# A helical minibinder against an archaeal ribosomal protein

## The starting interface

We began with a 66-residue, three-helix minibinder and its target, an eL8/eL30/eS12/Gadd45 domain ribosomal protein from the TACK group.

Target sequence: MKDYIRSLSDFMQVVRRTGSAEYGLRSVKKHAGSAKLIITSNDLSQKEISDLEETVKSTRAVLIKLRDIAPAELGRAVGRQHPVRALAIISLGDADLEKFLESVKDLEESGALSVARSARRR

Starting design: SYQDEIKRLKKELKQAFLDGDKATFEKKLDELFKAYAKALGEPAPEDEKQDFKDYFRRLFKERYGQ

Co-folded model of the target and the binder:
Amino acid sequence: MKDYIRSLSDFMQVVRRTGSAEYGLRSVKKHAGSAKLIITSNDLSQKEISDLEETVKSTRAVLIKLRDIAPAELGRAVGRQHPVRALAIISLGDADLEKFLESVKDLEESGALSVARSARRR
Amino acid sequence: SYQDEIKRLKKELKQAFLDGDKATFEKKLDELFKAYAKALGEPAPEDEKQDFKDYFRRLFKERYGQ
Repeated sequence: MKDYIRSLSDFMQVVRRTGSAEYGLRSVKKHAGSAKLIITSNDLSQKEISDLEETVKSTRAVLIKLRDIAPAELGRAVGRQHPVRALAIISLGDADLEKFLESVKDLEESGALSVARSARRR
Repeated sequence: SYQDEIKRLKKELKQAFLDGDKATFEKKLDELFKAYAKALGEPAPEDEKQDFKDYFRRLFKERYGQ
């Protein structure tokens, strides 16, 4: 079930209108240091995920890994017509990250996605 | 319309992939990303373009070894 696609799409509409994002894994890695939120599709290798997790440890980014969403589906959800393997939100603009995270909390509990914050935060 | 152009380019990209025609495949990747950017009405960042092309290049390499 992909009920959170609507929540993600609504959130990203606000980010696209009032904030900024970078699309694609290469772009994500380049901009991870300034990201507020990073979202990955289900097609990253374990190596690619591990590298990204290591990069995020030194940042304040929230990392969301979508277990059920392929790159084409993620692209459509975030306003692109092409496949997107991962994206980074650099500026939220008017988008409410905590409200979005609350909206997917049940899905995290069910295992449809995982949410990680930096372990170095106090 | 540019949505019709995208549909046509997707078919041509798929055909180039099935034919193993790397040169046409690369050409259609460039054309398809340009059409996506036009349909979106936003500038086409170079890194996003490269990520798009890398995605499809991986599929080609997995199938044909190149």

Every structure and binding effect here was computed, and none was measured.

The binder's third helix made most of the contacts, running past target Arg26, Ser27 and Lys30 and on toward Pro71 and Arg85. Along with the second helix, it also met the target loop from Arg80 to Pro83. Each candidate carried several binder mutations and was compared with the template, meaning the best design up to that point.

## The second and third helices

The first candidate combined Y36R, D51K, Y55F and F56Y. Tyr36 had rested against target Gln81 and His82, Asp51 had bonded to target Arg26 and Ser27, and both Tyr55 and Phe56 had met target Pro83. The predicted call was sharply reduced binding. No reliable pose emerged, perhaps partly because Lys51 brought a positive charge to a site beside an arginine.

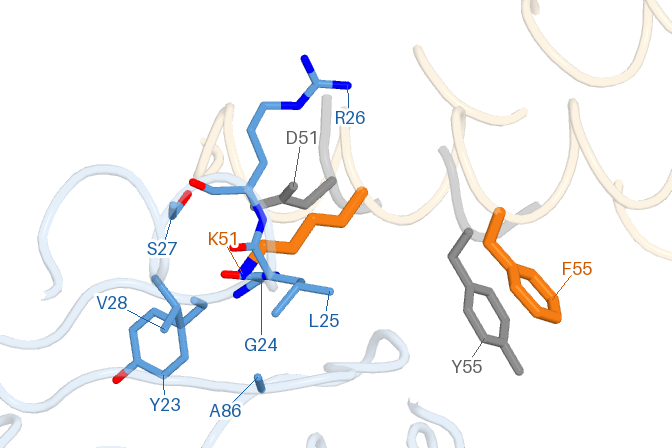
Y55F and D51K are laid onto the earlier pose near target Arg26 and Ser27, with old side chains gray, new ones orange and target residues blue. Only one of the repeated predictions is pictured each time, with dashes for its possible hydrogen bonds; the discussion ignores those that don't recur across predictions.

Next came Q3R, L40H, D54Q and R58T. Gln3 had grazed target Gln81, Leu40 had leaned on target Arg80, and Asp54 and Arg58 had formed salt bridges with target Arg26 and Asp43, respectively. Predicted affinity moved steeply downward. The binder could not be placed with confidence, plausibly because neutral glutamine and threonine cannot sustain those charge pairs.

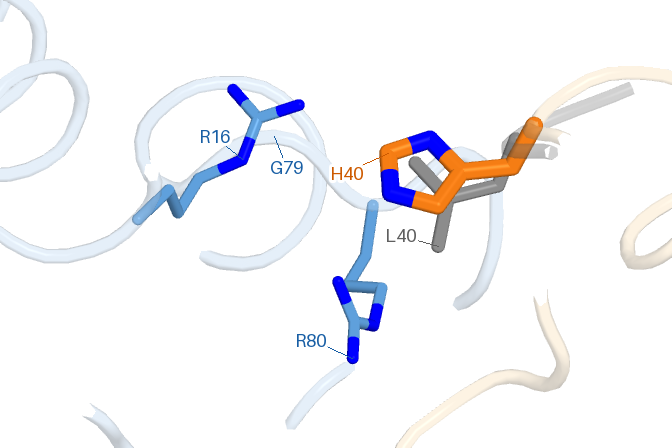
L40H is laid onto the earlier pose beside target Arg16, Gly79 and Arg80.

Y36V, E48D, F52Q and D54Q followed. Tyr36, Glu48 and Phe52 had surrounded target His82, with Glu48 also bridging to target Arg80, while Asp54 had paired with target Arg26. The computed verdict was strongly detrimental. The pose was uncertain, but removing aromatic rings and shortening the acid probably left the histidine poorly enclosed.

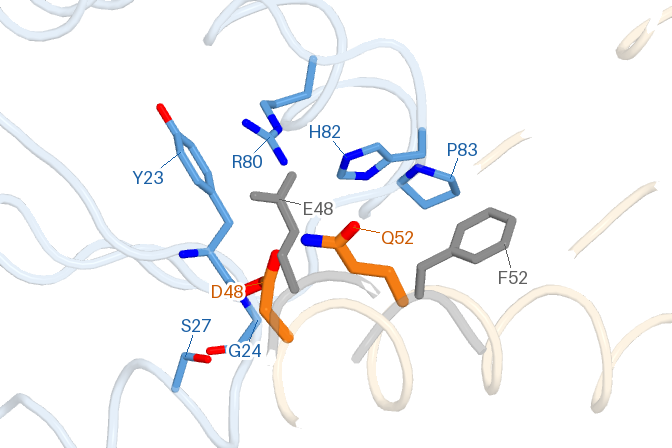
E48D and F52Q are shown near target Tyr23, Arg80, His82 and Pro83.

We then looked at Y36L with R58K, replacing the ring against target Gln81 and His82 and the arginine paired with target Asp43. The complex was predicted to form far less readily, and no dependable pose was found. Both swaps look mild, yet leucine lacks tyrosine's flat face and hydroxyl, and lysine has fewer ways to hydrogen-bond than arginine. Either could have mattered.

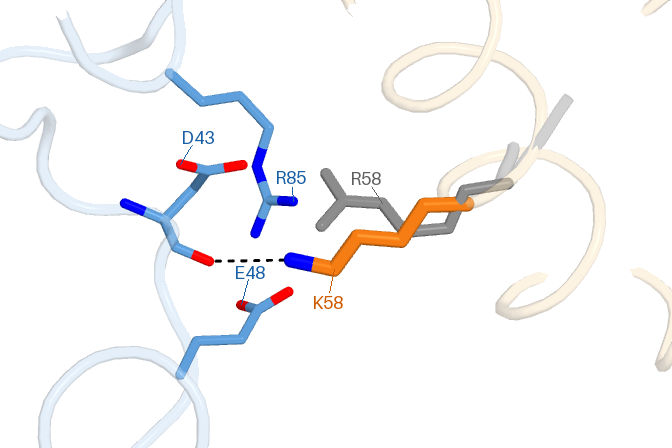
R58K is shown with target Asp43, Glu48 and Arg85.

Another candidate paired Y36L with E48F. Both original residues had touched target His82, and Glu48 had also met target Tyr23 and Arg80. Association was heavily disfavored relative to the template in the prediction, with no settled pose. Phenylalanine can supply neither a salt bridge nor a side-chain hydrogen bond, though Y36L may have shared the blame.

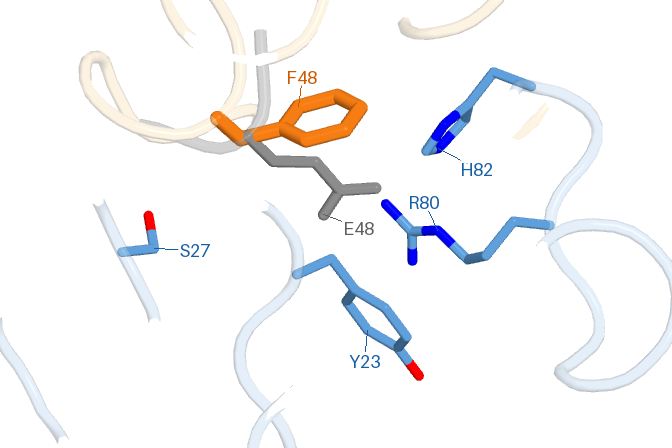
E48F is shown among target Tyr23, Ser27, Arg80 and His82.

E48Q, Q50I, D54L and Y55W all fell on the third helix. Glu48 had bridged to target Arg80, Gln50 and Asp54 had flanked target Arg26, and Tyr55 had lain against target Pro71, Pro83 and Arg85. The predicted call was much weaker binding. Without a trustworthy pose, we could only infer that removing acids was costly on so basic a surface.

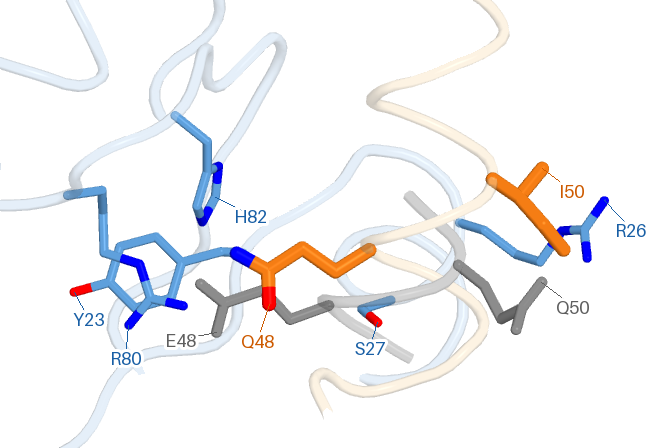
E48Q and Q50I are shown near target Tyr23, Arg26, Arg80 and His82.

E48R, Q50K and Y55F revisited the residues facing target Arg80, Arg26 and the prolines, respectively. Modelled affinity dropped a long way, and the pose was again unresolved. Repulsion between the new positive charges and the target's arginines was a reasonable suspect. The template was still the starting design.

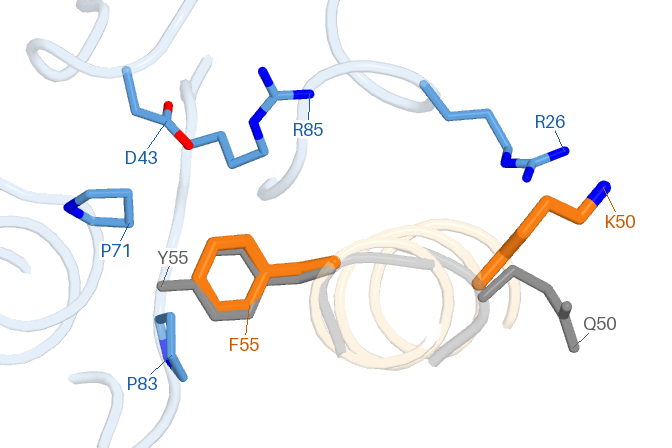
Y55F and Q50K are laid onto the earlier pose near target Arg26, Pro71, Pro83 and Arg85.

## The rim around target Gln81 and Lys30

Q3L and I6L altered first-helix residues that had only brushed target Gln81. The computed verdict was detrimental. Leu3 made no lasting contact, while Leu6 still brushed the glutamine. Elsewhere, Phe33 left target His82, and Asp51 traded its hydrogen bond with target Ser27 for one to the backbone of Leu25. A small shift in how the binder sat may have been responsible.

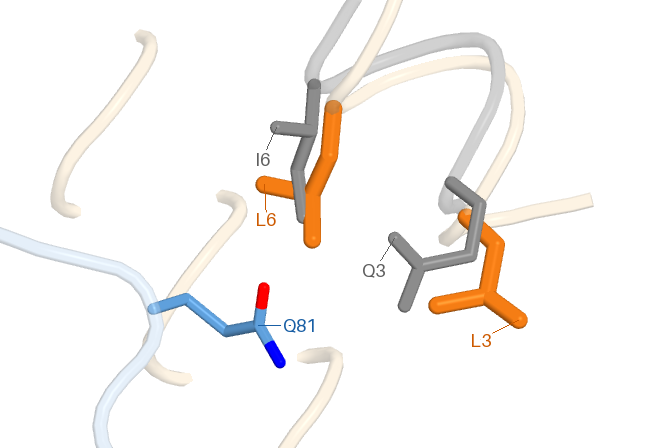
I6L and Q3L are shown beside target Gln81.

Then came F33W, A37M and D47L. Phe33 had touched target His82, Ala37 had made no persistent contact, and Asp47 had formed a salt bridge with target Lys30. The complex was expected to form more readily, and this candidate became the template.

Trp33 kept the histidine contact, and Met37 stayed off the target. Leu47 lay against target Arg26, Ser27 and Lys30, while Gln50 lost touch with Arg26. Arginine and lysine have long hydrocarbon stems, and covering them may have outweighed an exposed salt bridge. The larger ring at position 33 could equally have helped.

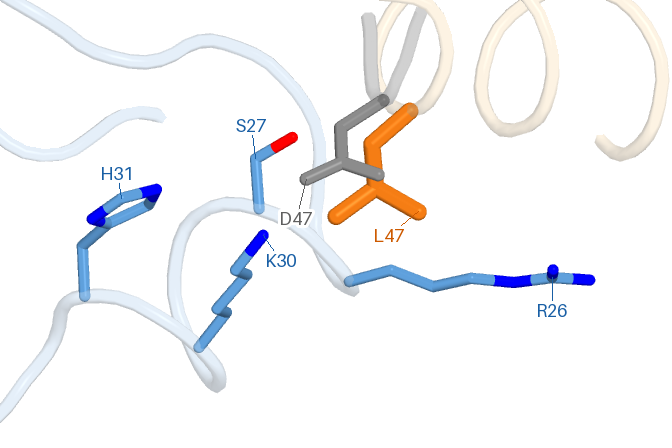
D47L is shown with target Arg26, Ser27, Lys30 and His31.

On that template we examined Y2P, P45S, K53L and F56Y. Tyr2 and Lys53 had no regular target partners, Pro45 had skimmed target Glu22, and Phe56 had rested on target Pro83. Predicted association was favored over the template, so all four mutations were carried forward.

Tyr56 stayed on the proline, Ser45 lightly touched target Glu22 and Ser27, and Pro2 and Leu53 remained off the interface. Glu42 now bridged to target Arg16 and Arg80, and Gln50 returned to target Arg26. However, Leu47 withdrew from target Arg26 and Ser27, and Asp51 lost its salt bridge. These mixed changes pointed to no single cause.

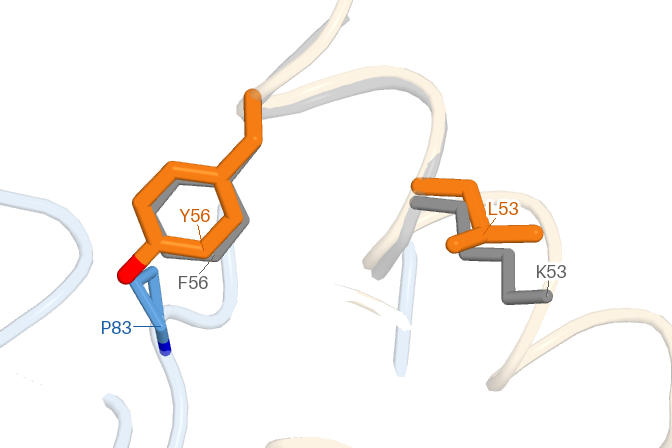
F56Y and K53L are shown with target Pro83.

I6R, Y36H and E42D came next. Ile6 had grazed target Gln81, Tyr36 had covered target Gln81 and His82, and Glu42 had reached target Arg16 and Arg80. The predicted call was a large loss of binding. Arg6 and His36 both hydrogen-bonded to target Gln81, but Gln3 lost the bond it had made there in the template, and the shorter Asp42 reached only Arg80. The new polar contacts may not have repaid the cost of shedding water or losing the tyrosine.

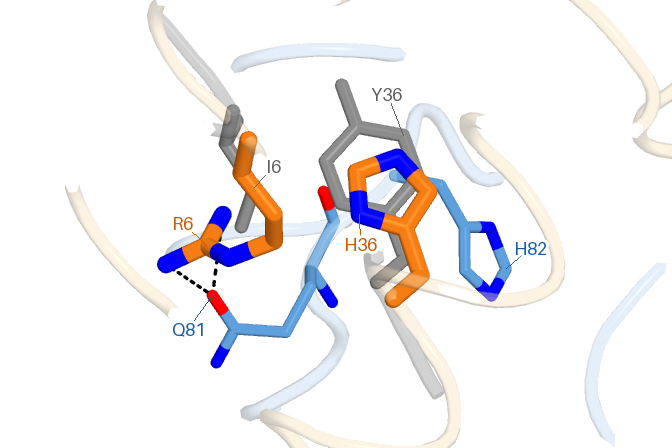
Y36H and I6R are shown against target Gln81 and His82.

In the following candidate, Y36S, M37Q, A39N and L47H replaced the tyrosine, its neighbors lightly touching target His82 and Gln81, and the leucine on target Lys30. Predicted affinity fell markedly. Ser36 retained only Gln81, Gln37 and Asn39 made no stable contact, and His47 met target Arg26 and Ser27 instead. Glu42 lost its salt bridges too. Smaller or more polar side chains probably covered the target less well.

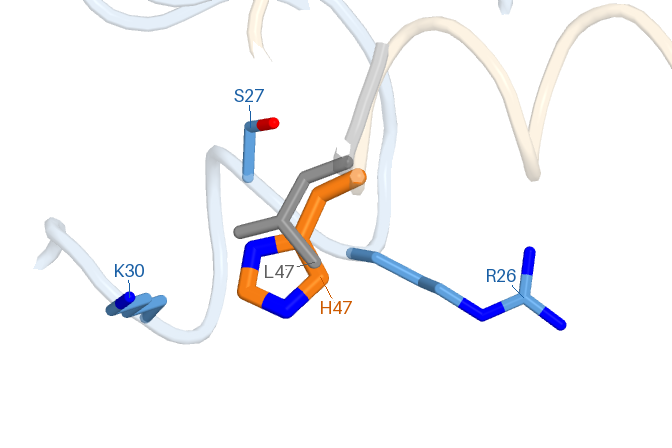
L47H is shown beside target Arg26, Ser27 and Lys30.

## The outer surface and the binder's connecting loop

D4E, D30E and Y64N changed residues with no sustained target contact. The computed verdict was inconsequential, and the template stayed. The replacements also remained off the interface, which likely explained the result, although Leu47 took over from Asp51 in leaning on target Arg26.

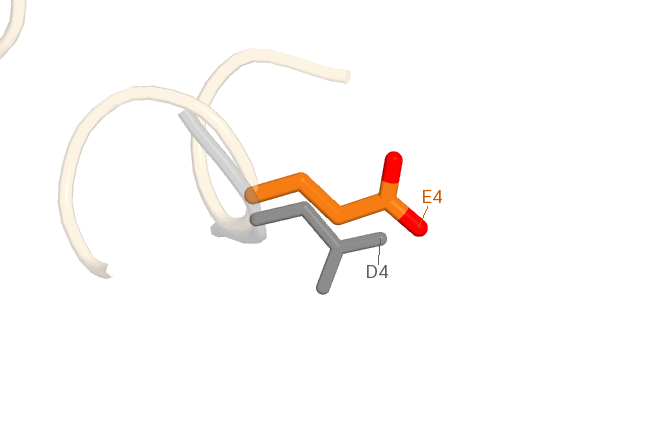
D4E is shown with no target residue close enough to draw.

We turned to E42K, P43D and F52L. Glu42 had paired with target Arg16 and Arg80, Pro43 had just reached that same Arg80, and Phe52 had pressed against target His82. The complex was predicted to form less readily. Lys42 held no steady contact, and binder Asp43 only grazed Arg80. Leu52 touched target His82 and Pro83, but Trp33 lost the histidine. Weaker aromatic packing or a looser loop without its proline might have been the cause.

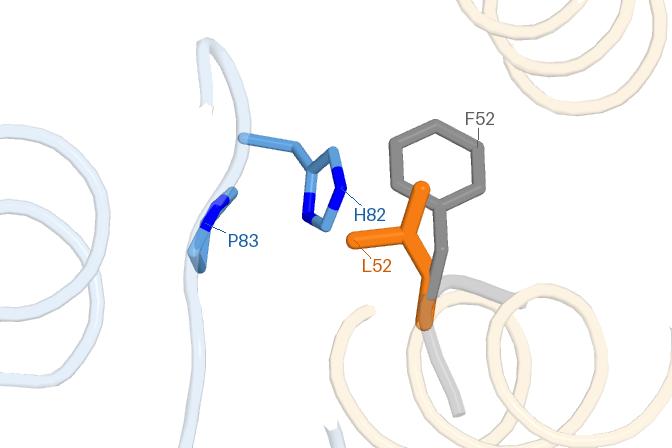
F52L is shown against target His82 and Pro83.

Q3I, S45E and L47F replaced a hydrogen-bond partner of target Gln81, a serine near target Glu22, and the leucine on target Lys30. Modelled association was strongly disfavored relative to the template. Phe47 spread across target Arg26, Ser27 and Lys30, but Ile3 could not hydrogen-bond, and Glu45 sat close to the like-charged Glu22. Those polar mismatches may have outweighed the wider contact.

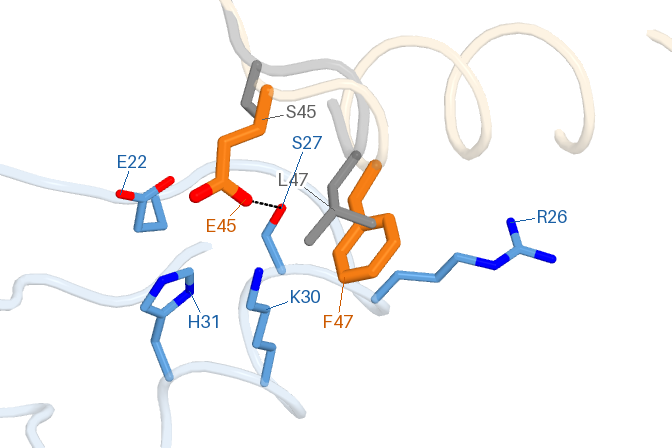
L47F and S45E are shown near target Glu22, Arg26, Ser27 and Lys30.

E42K returned alongside Y64N, changing the partner of target Arg16 and Arg80 and a tyrosine away from the interface. The predicted call was enhanced binding, and this candidate became the template.

Lys42 gave up the salt bridges and sat near the positive Arg80, Asn64 stayed clear of the target, and Leu47 again displaced Asp51 against target Arg26. The contacts did not explain the gain, and neither mutation was tested alone. It did suggest that the earlier loss with E42K owed more to P43D or F52L.

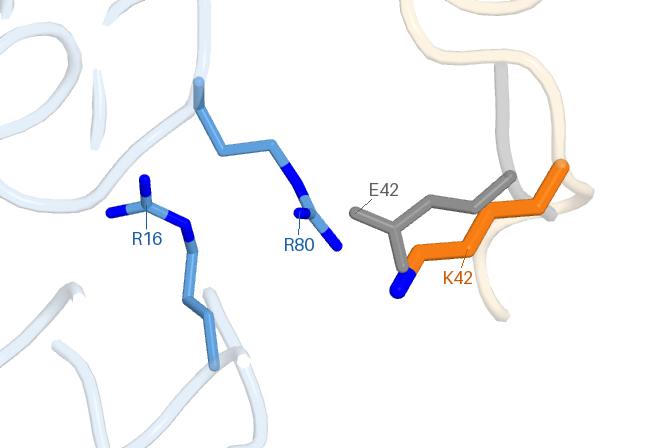
E42K is shown near target Arg16 and Arg80.

## The complex as a whole

That candidate was the best overall, carrying Y2P, F33W, A37M, E42K, P45S, D47L, K53L, F56Y and Y64N. Its predicted binding was far better than the starting design's, and its interface was modelled with confidence.

Final design: SPQDEIKRLKKELKQAFLDGDKATFEKKLDELWKAYMKALGKPASELEKQDFLDYYRRLFKERNGQ

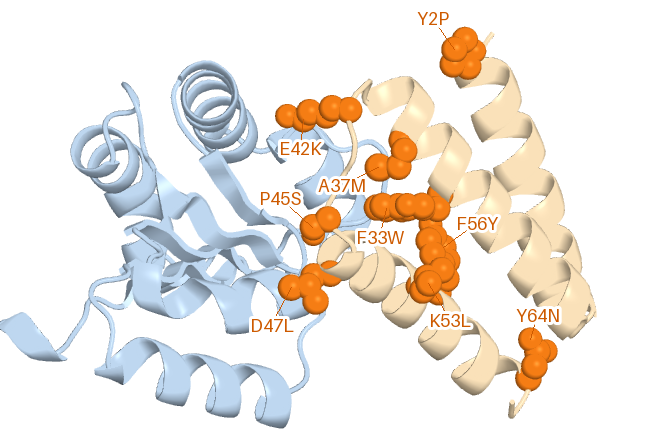
The final complex shows the target in pale blue and the binder in pale orange, with side chains that differ from the start as orange spheres.

So what did this target want? The predictions favored aromatic binder residues around its Gln81 to Pro83 loop: Trp33, Tyr36, Phe52, Tyr55 and Tyr56. They favored keeping Glu48 for target Arg80 and His82, Asp51 for the target backbone at Leu25, Asp54 for target Arg26, and Arg58 for target Asp43. At the rim, they suited leucines at 40 and 47 against the target's long basic side chains, and a hydrogen-bonding Gln3 beside target Gln81. An acid at position 42 appeared dispensable.

The predictions argued against positive charges at 48, 50 or 51, an acid at 45, and smaller side chains at 52. Above all, they favored leaving Tyr36 and Glu48 in place: every candidate that replaced either suffered a large predicted loss, though always in the company of other mutations.